# Mutating a nanobody against a glycoside hydrolase family 65 protein

The target is a bacterial protein containing a glycoside hydrolase family 65 C-terminal domain; the sequence here may be just one domain of it. The site lies mainly on β-strands, with adjoining loops.

Target sequence: MAPHVGRGGWTWYTGSAGWMYRFVVESLLGLRLEGNRLRIEPCLPADWKAFTVHYRFRETVYHIVVQLIPPASSDQRLSVDGHDEAGMAVQLVDDRLEHWVKVRVQAVSP

Starting nanobody (VHH): QVQLVESGGGLVQPGRSLRLSCAASGYDDPDTVSAWYRQAPGKQRELVASIDPNDNPEYADSVKGRFTISRDNGKNTVYLQMNSLKPEDTAVYYCNVDFGKYWGQGTQVTVSS

This is the structural model for those sequences.
Amino acid sequence: MAPHVGRGGWTWYTGSAGWMYRFVVESLLGLRLEGNRLRIEPCLPADWKAFTVHYRFRETVYHIVVQLIPPASSDQRLSVDGHDEAGMAVQLVDDRLEHWVKVRVQAVSP
Amino acid sequence: QVQLVESGGGLVQPGRSLRLSCAASGYDDPDTVSAWYRQAPGKQRELVASIDPNDNPEYADSVKGRFTISRDNGKNTVYLQMNSLKPEDTAVYYCNVDFGKYWGQGTQVTVSS
């Protein structure tokens, strides 16, 4: 919740900044929360190589490191703390620890 | 077979410095996350510092400005420079590579007058 910008009696919109953040995170970085399951499907070109998102779920932090691999590669995978998952999603739990998520996902074609 | 060997721990006085090293063998992936954790007696293990594949470091608030993580991929070694040590930094320090997968045996750091 952020204060208004400018001074003319404008009403503070608590969702405006949050909406912009969520749009960037979901649309650009491909992070979608469905219940307590976080899907990770970025739509980015290969020259980004890698990026990191520090995702807070209640009292627990997931350090998500995404590595973009060539579009033709079949080596997509997601692991949490060194344990492979069956799909490209993380089941979030609030155990008040810190977790590392390694994501290898295909880049989009140029 | 992955092995991580920590070194550089010891007993030091408050205000002094130590440099920890973690040499990895059987593991050679420069696109990894390496980290240092610590565990004091009776407490949970906590993340102290990490370095991501782009060499971006992150630090726990309690060590920011005092500790520096770095690595030398040519030597497959991760370092933790610990300056201005406090008694609260007393713990067993563990290195960790490959996004939490591989752990070292730990090295004791004791800060005491």
């Amino acid at each position: 919740m952020a204060p208004h910008v400018g001074r003319g009696g404008w009403t503070w919109y608590t969702g405006s900044a949050g909406w912009m953040y969520r749009f960037v995170v979901e649309s650009l970085l491909g992070l979608r929360l469905e219940g307590n399951r976080l899907r990770i499907e970025p739509c980015l070109p290969a020259d980004w190589k890698a990026f990191t998102v520090h995702y807070r779920f209640r009292e627990t932090v997931y350090h998500i490191v995404v590595q973009l691999i060539p579009p033709a590669s079949s080596d997509q995978r997601l692991s949490v703390d060194g344990h492979d998952e069956a799909g490209m999603a993380v089941q979030l739990v609030d155990d008040r620890l810190e977790h590392w998520v390694k994501v290898r996902v295909q880049a989009v074609s140029p | 077979q992955v092995q991580l060997v920590e070194s550089g721990g010891g007993l030091v006085q408050p205000g002094r410095s130590l440099r920890l090293s973690c040499a990895a063998s059987g593991y050679d992936d420069p696109d990894t996350v390496s980290a240092w954790y610590r565990q004091a007696p009776g407490k949970q293990r906590e993340l102290v510092a990490s370095i991501d594949p782009n060499d971006n470091p992150e630090y726990a608030d309690s060590v920011k400005g005092r500790f520096t993580i770095s690595r030398d991929n040519g030597k497959n070694t991760v370092y933790l420079q610990m300056n201005s040590l406090k008694p609260e930094d007393t713990a067993v320090y563990y290195c960790n590579v490959d996004f939490g997968k591989y752990w070292g045996q730990g090295t004791q750091v004791t800060v005491s007058s």

All structures and effects on binding are computed predictions, not measurements. Residues are numbered sequentially along each chain, not by an antibody scheme. Every mutation is in the nanobody, and each mutant is made from the best design so far, called the template.

## Val33→Pro + Phe99→Arg

Q: Val33 in CDR1 rests against target Trp100, and Phe99 in CDR3 against target Val65 and Lys102. What happens with proline and arginine in their places?

A: The pair is predicted to be harmful, and the template stays. No reliable binding pose emerges. Proline may distort CDR1, or charged arginine may suit the hydrophobic valine poorly.

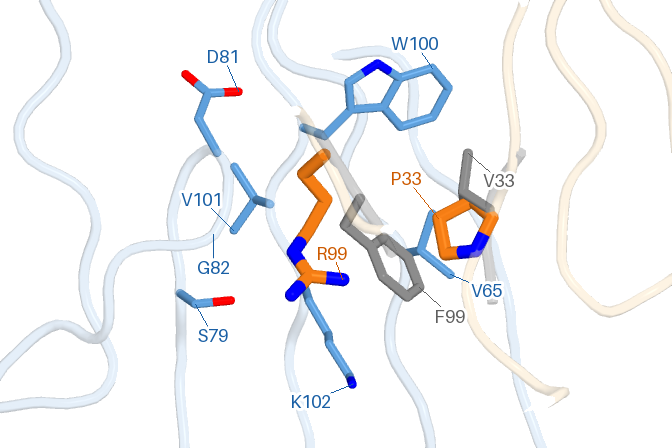
Phe99→Arg and Val33→Pro on the template's pose, with old side chains gray, new ones orange and target residues, including Val65, Trp100 and Lys102, blue. Only one of the repeated predictions is pictured each time, with dashes for its possible hydrogen bonds; some don't hold up in repeat predictions, and the text doesn't count them.

## Val33→Leu + Ser50→Trp + Gly100→Ala

Q: Val33 and CDR2's Ser50 both touch target Trp100, while Gly100 in CDR3 only grazes target Asp81 and Trp100. How does enlarging all three work out?

A: This mutant is predicted to be helpful and becomes the template. All three new side chains meet target Trp100, and Trp50 also reaches target His63, although binder Asp52 loses its hydrogen bond to target Thr52. Fuller nonpolar packing around the target's indole ring may explain the gain, but no single mutation can be credited.

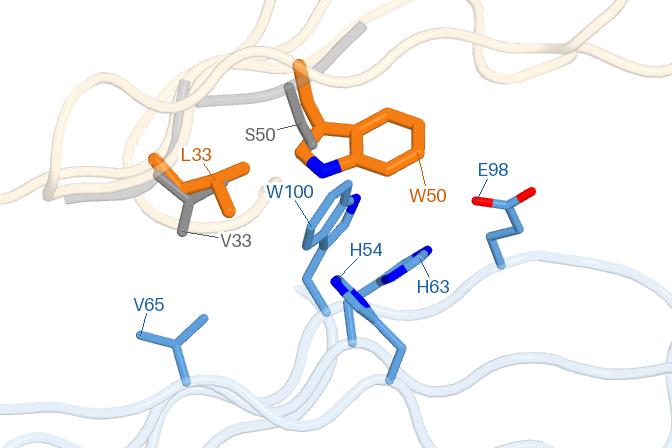
Ser50→Trp and Val33→Leu beside target His63, Val65 and Trp100.

## Leu33→Phe + Asp52→Tyr + Lys101→Tyr

Q: Leu33 lies against target Trp100, Asp52 in CDR2 brushes target Thr52, and Lys101 in CDR3 touches target Gly82. What do aromatic rings do here?

A: They are predicted to be very harmful and are dropped. The nanobody cannot be placed with confidence. The rings may crowd the interface, or the lost charges may matter.

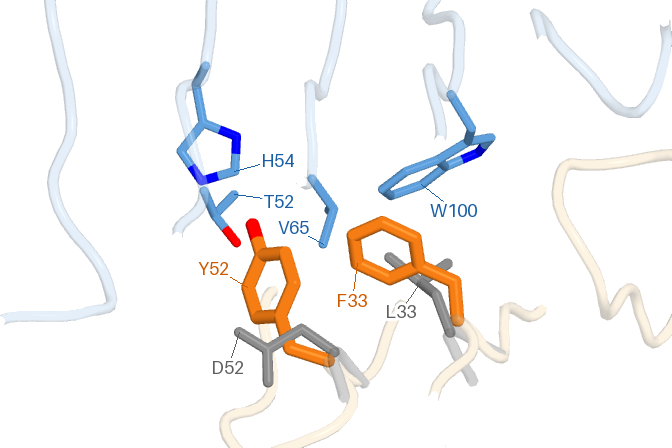
Asp52→Tyr and Leu33→Phe on the template's pose, near target Thr52 and Trp100.

## Trp50→Lys + Glu58→Tyr + Phe99→Val + Lys101→Asp

Q: In CDR2, Trp50 contacts target His63 and Trp100, and Glu58 hydrogen-bonds to target His54. Phe99 covers target Val65 and Lys102, and Lys101 meets target Gly82. What follows from replacing all four?

A: The set is predicted to be strongly harmful, so the template stands. Without a dependable pose, the cause is uncertain; removing aromatic surface and reversing the charge at 101 are both candidates.

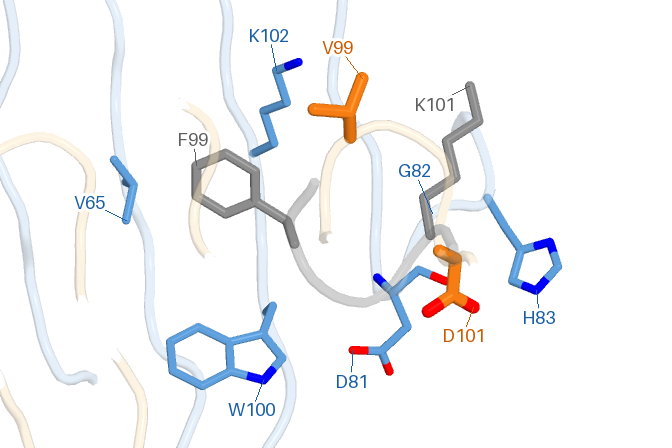
Phe99→Val and Lys101→Asp on the template's pose, near target Val65, Gly82 and Lys102.

## Leu33→Val

Q: Leu33 sits against target Trp100. Does restoring the shorter valine matter?

A: The reversal is predicted to be harmless, with about the same result, and the template keeps leucine. Valine still reaches target Trp100. The earlier gain therefore probably owes more to Trp50, Ala100 or both.

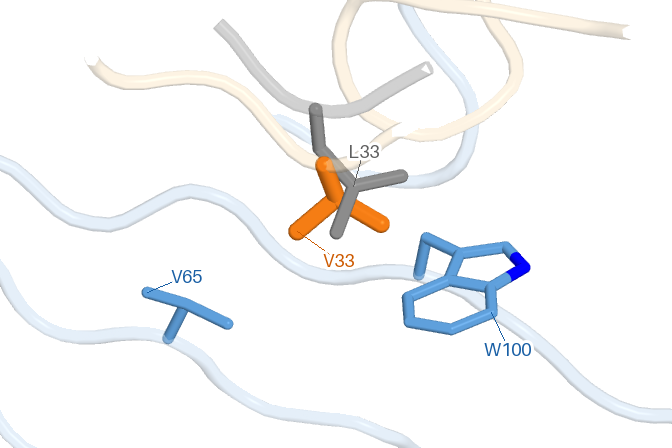
Leu33→Val beside target Val65 and Trp100.

## Asn56→Asp + Lys101→Arg

Q: Asn56 in CDR2 has no consistent target partner, and Lys101 leans on target Gly82. What comes of these two conservative mutations?

A: Together they are predicted to be helpful, and both enter the template. Arg101 still touches target Gly82, now hydrogen-bonds to its backbone, and forms a salt bridge with target Asp84. Its broad guanidinium group seems well suited to this acidic loop. Asp56 finds no partner, so arginine is the likelier cause, though this mutant does not separate them.

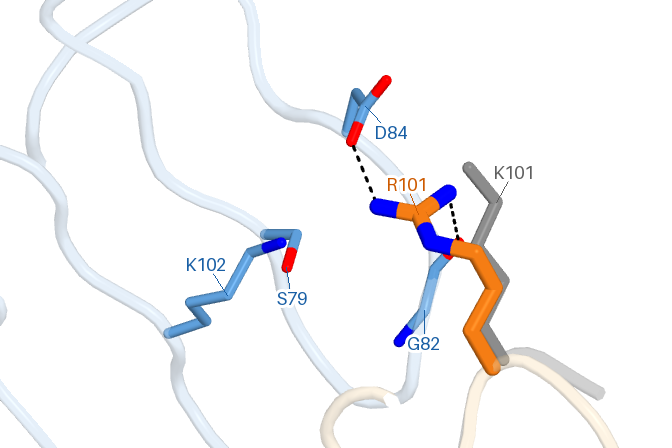
Lys101→Arg beside target Gly82 and Asp84.

## Trp50→Ser + Pro53→Phe

Q: Trp50 touches target His63 and Trp100, while Pro53 in CDR2 nestles against target Ala50, Val65 and Gln67. What if the first shrinks and the second grows?

A: The exchange is predicted to be harmful and is not kept. Ser50 retains only target Trp100, and Phe53 only target Val65. Binder Asn54 trades its hydrogen bond to the target Ala50 backbone for contact with target Arg7. These losses apparently outweigh a new salt bridge from binder Asp29 to target Lys102.

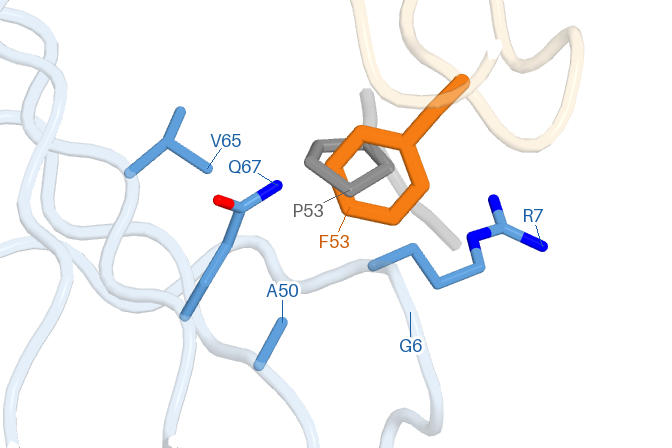
Pro53→Phe with target Arg7, Ala50, Val65 and Gln67.

## Leu33→Ala + Asp52→Lys + Asp56→Arg + Glu58→Ala

Q: Leu33 contacts target Trp100, Asp52 skims target Thr52, Asp56 has no regular contact, and Glu58 now hydrogen-bonds to target Tyr13 and His54. How do two truncations and two charge reversals fare?

A: This mutant is predicted to be very harmful, leaving the template unchanged. No convincing complex results. Lost packing or a much more positive CDR2 could be responsible.

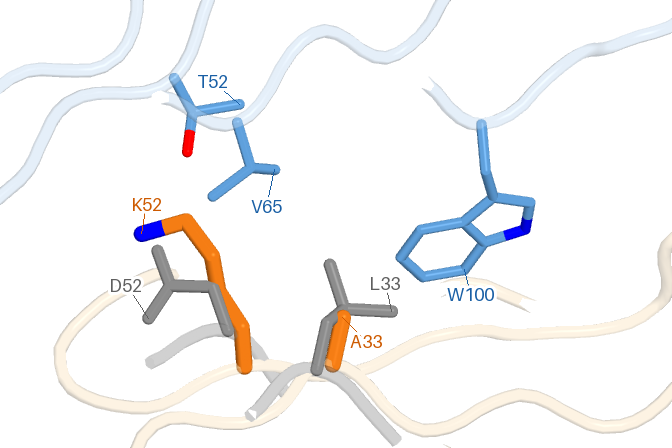
Asp52→Lys and Leu33→Ala with target Thr52, Val65 and Trp100.

## Glu58→Leu

Q: Glu58 hydrogen-bonds to target Tyr13 and His54. What does nonpolar leucine do there?

A: On its own it is predicted to be strongly harmful and is set aside. The nanobody shifts: Leu58 meets target Trp100, while Leu33 and framework Tyr37 lose their hold on that ring. Binder Trp50 replaces Pro53 against target Val65. In this template, glutamate's hydrogen bonds may help fix the orientation.

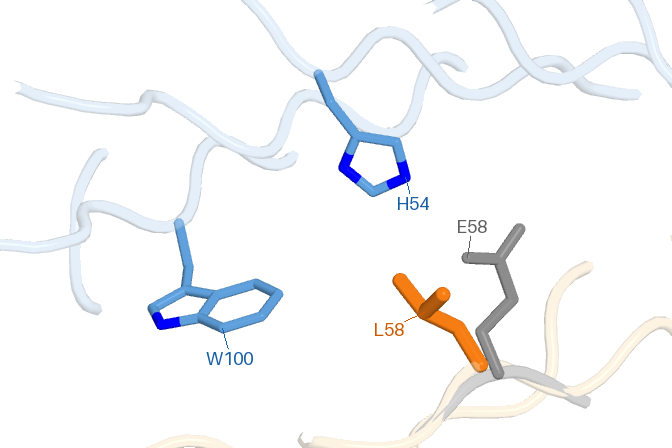
Glu58→Leu near target His54 and Trp100, with the template overlaid on the mutant's pose.

## Asp52→Gln + Glu58→Met + Phe99→Tyr + Arg101→Leu

Q: Asp52 grazes target Thr52, and Glu58 bonds to target Tyr13 and His54. Phe99 lies on target Val65 and Lys102, and Arg101 engages target Gly82 and Asp84. What is the effect of removing three charges and adding a hydroxyl?

A: The combination is predicted to be very harmful and is discarded. Its pose is unreliable. Losing arginine's salt bridge is one plausible cause among several.

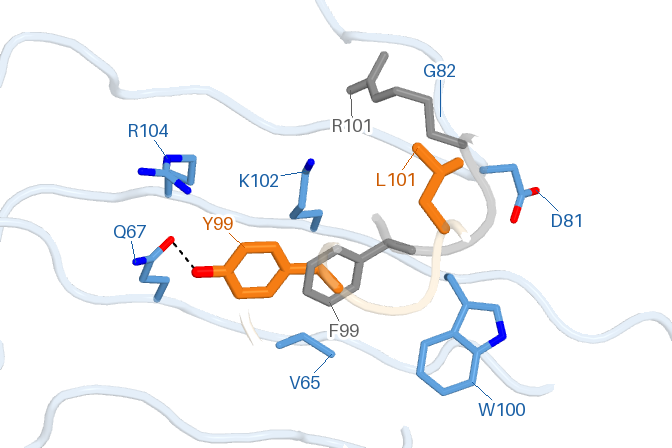
Phe99→Tyr and Arg101→Leu with target Val65, Gly82 and Lys102.

## Asp31→Ile

Q: Asp31 in CDR1 hydrogen-bonds through its backbone to target Gln67. Does an isoleucine side chain change anything?

A: It is predicted to be harmful, and the template stays. Ile31 makes no lasting contact, and the nanobody moves. Leu33 slides from target Trp100 to target Val65 and Lys102, and binder Tyr37 loses its hydrogen bond to that tryptophan. This displacement probably accounts for the cost.

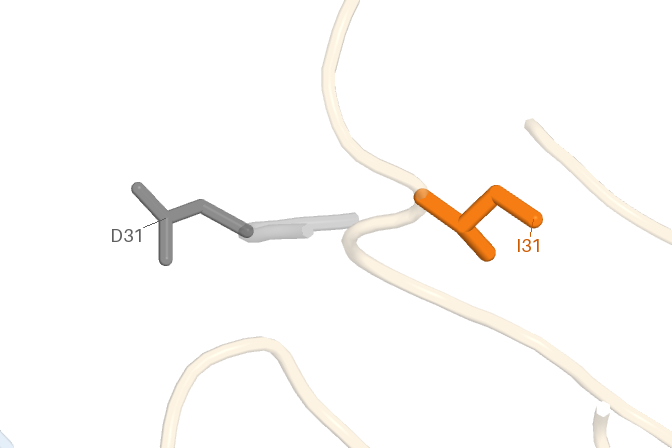
Asp31→Ile, with the template overlaid on the mutant's pose and no target residue near enough to draw.

## Arg101→Asn

Q: Arg101 bonds to the backbone of target Gly82 and pairs with target Asp84. How does asparagine compare?

A: The mutation is predicted to be severely harmful, so arginine remains. No trustworthy pose is found. Short, neutral asparagine cannot form the salt bridge, which suggests that reach and positive charge matter here.

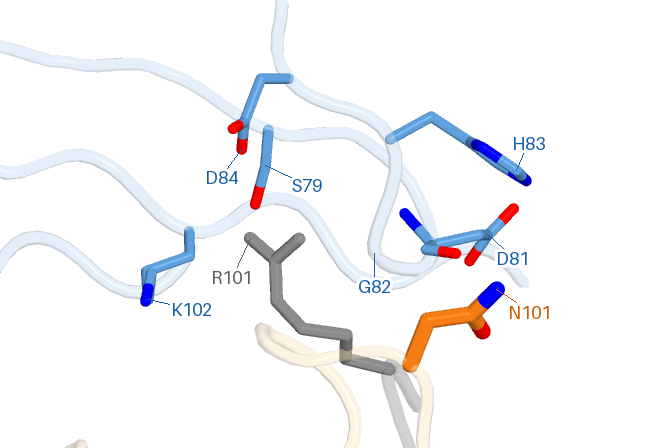
Arg101→Asn on the template's pose, near target Gly82 and Asp84.

## Asp31→Ile + Trp50→Ser + Pro53→Phe + Glu58→Leu

Q: Asp31 bonds to target Gln67, and Glu58 to target Tyr13 and His54. Trp50 touches target His63 and Trp100, and Pro53 target Ala50, Val65 and Gln67. What happens when these previously tried mutations come together?

A: Combined, they are predicted to be helpful, and all four join the template. Ile31 rests on target Gln67, Phe53 on target Ala50 and Val65, and Ser50 on target Trp100. Leu58 only brushes target His54 and His63. Binder Asp29 gains a salt bridge to target Lys102 and Phe99 reaches target Val101, while Asn54 loses its bond to the target Ala50 backbone.

Each mutation belongs to an earlier losing mutant, so their effects do not simply add. Ile31 and Phe53 may support each other on neighbouring parts of the strands, but the contacts do not fully explain the reversal.

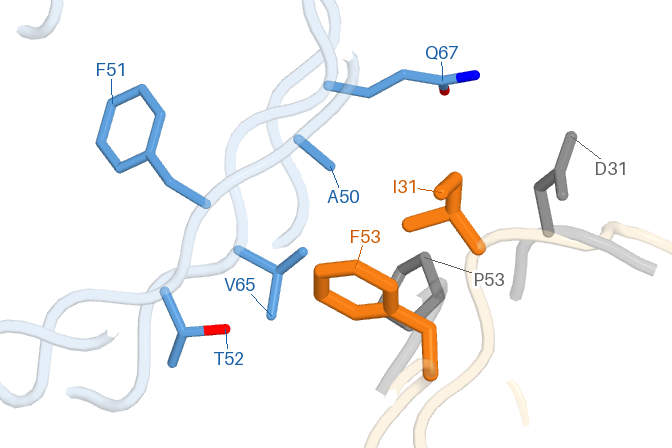
Pro53→Phe and Asp31→Ile beside target Ala50, Val65 and Gln67.

## Phe53→Asn

Q: Phe53 covers target Ala50 and Val65. What does a small polar amide do in its place?

A: Asparagine is predicted to be very harmful, and phenylalanine stays. The mutant has no well-defined pose. This patch probably needs a nonpolar partner, as both proline and phenylalanine provide.

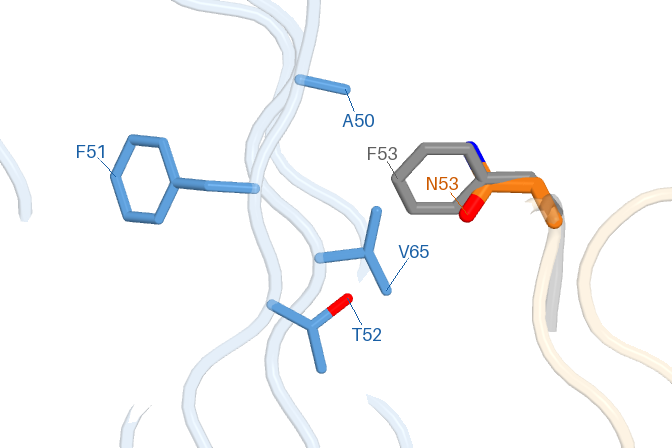
Phe53→Asn on the template's pose, near target Ala50 and Val65.

## Asp29→Asn + Ser50→Asn

Q: Asp29 in CDR1 forms a salt bridge with target Lys102, and Ser50 touches target Trp100. What if both become asparagine?

A: The pair is predicted to be strongly harmful and is rejected. No credible pose is obtained. Neutralising Asp29 rules out its salt bridge, and an amide at 50 may fit the indole poorly; either could be the cause.

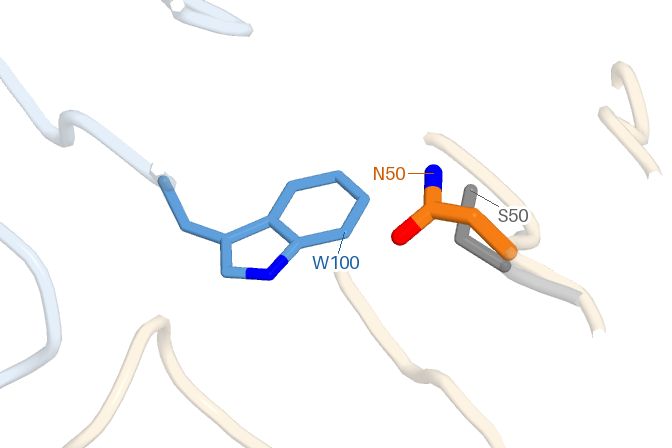
Ser50→Asn on the template's pose, beside target Trp100.

## Thr32→Asn

Q: Thr32 in CDR1 makes no persistent contact with the target. What does asparagine do here?

A: It is predicted to be helpful and is carried forward. Asn32 has no steady partner either, so the contacts do not explain the gain. An effect on CDR1's shape is possible.

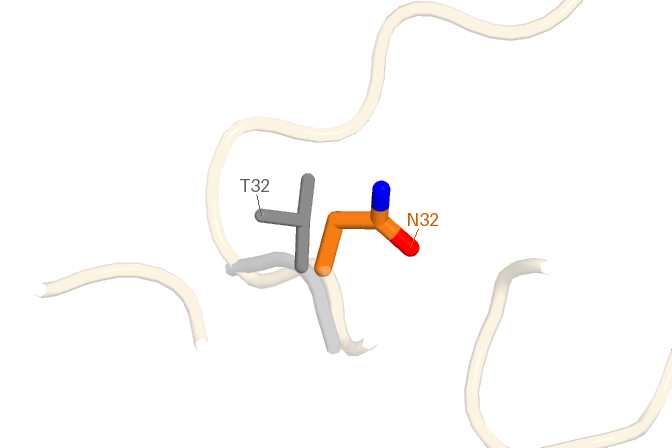
Thr32→Asn, with no target residue close enough to draw.

## What this target wants from a binder

The Thr32→Asn mutant is the best design overall, predicted to be far better than the start, with a confidently modelled interface. It carries Asp31→Ile + Thr32→Asn + Val33→Leu + Pro53→Phe + Asn56→Asp + Glu58→Leu + Gly100→Ala + Lys101→Arg.

Final sequence: QVQLVESGGGLVQPGRSLRLSCAASGYDDPINLSAWYRQAPGKQRELVASIDFNDDPLYADSVKGRFTISRDNGKNTVYLQMNSLKPEDTAVYYCNVDFARYWGQGTQVTVSS

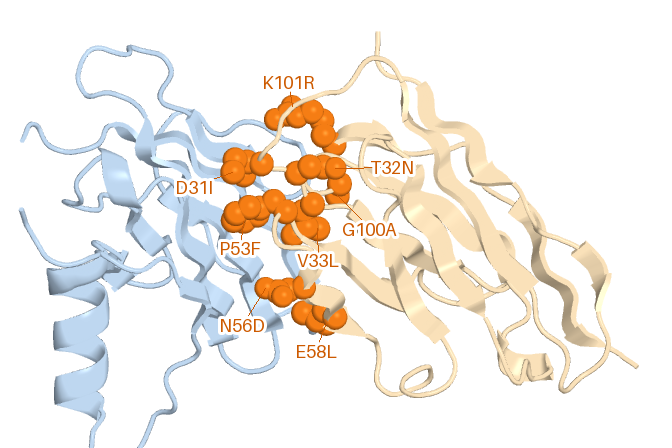
The whole final complex, with the target pale blue, the binder pale orange and side chains that differ from the start as orange spheres.

The predictions favor surrounding target Trp100 with leucine or valine at binder position 33, framework Leu47, a hydrogen bond from Tyr37, and serine or tryptophan at 50, depending on the other residues. They also favor nonpolar cover along the strands: Phe53 on target Ala50 and Val65, Ile31 on target Gln67, and Phe99 across target Val65 and Trp100 to Lys102.

Around this core, they favor complementary charges, with Asp29 and Asp98 pairing with target Lys102. Arg101 engages target Gly82 and Asp84, next to the small Ala100 on target Asp81.

The modelling argues against asparagine at 53 or 101. Every mutant replacing Phe99 or Asp52 also fares poorly, though always with other mutations present. Ile31 and Leu58 are best not introduced alone, since the predictions favor them only in combination with Ser50 and Phe53.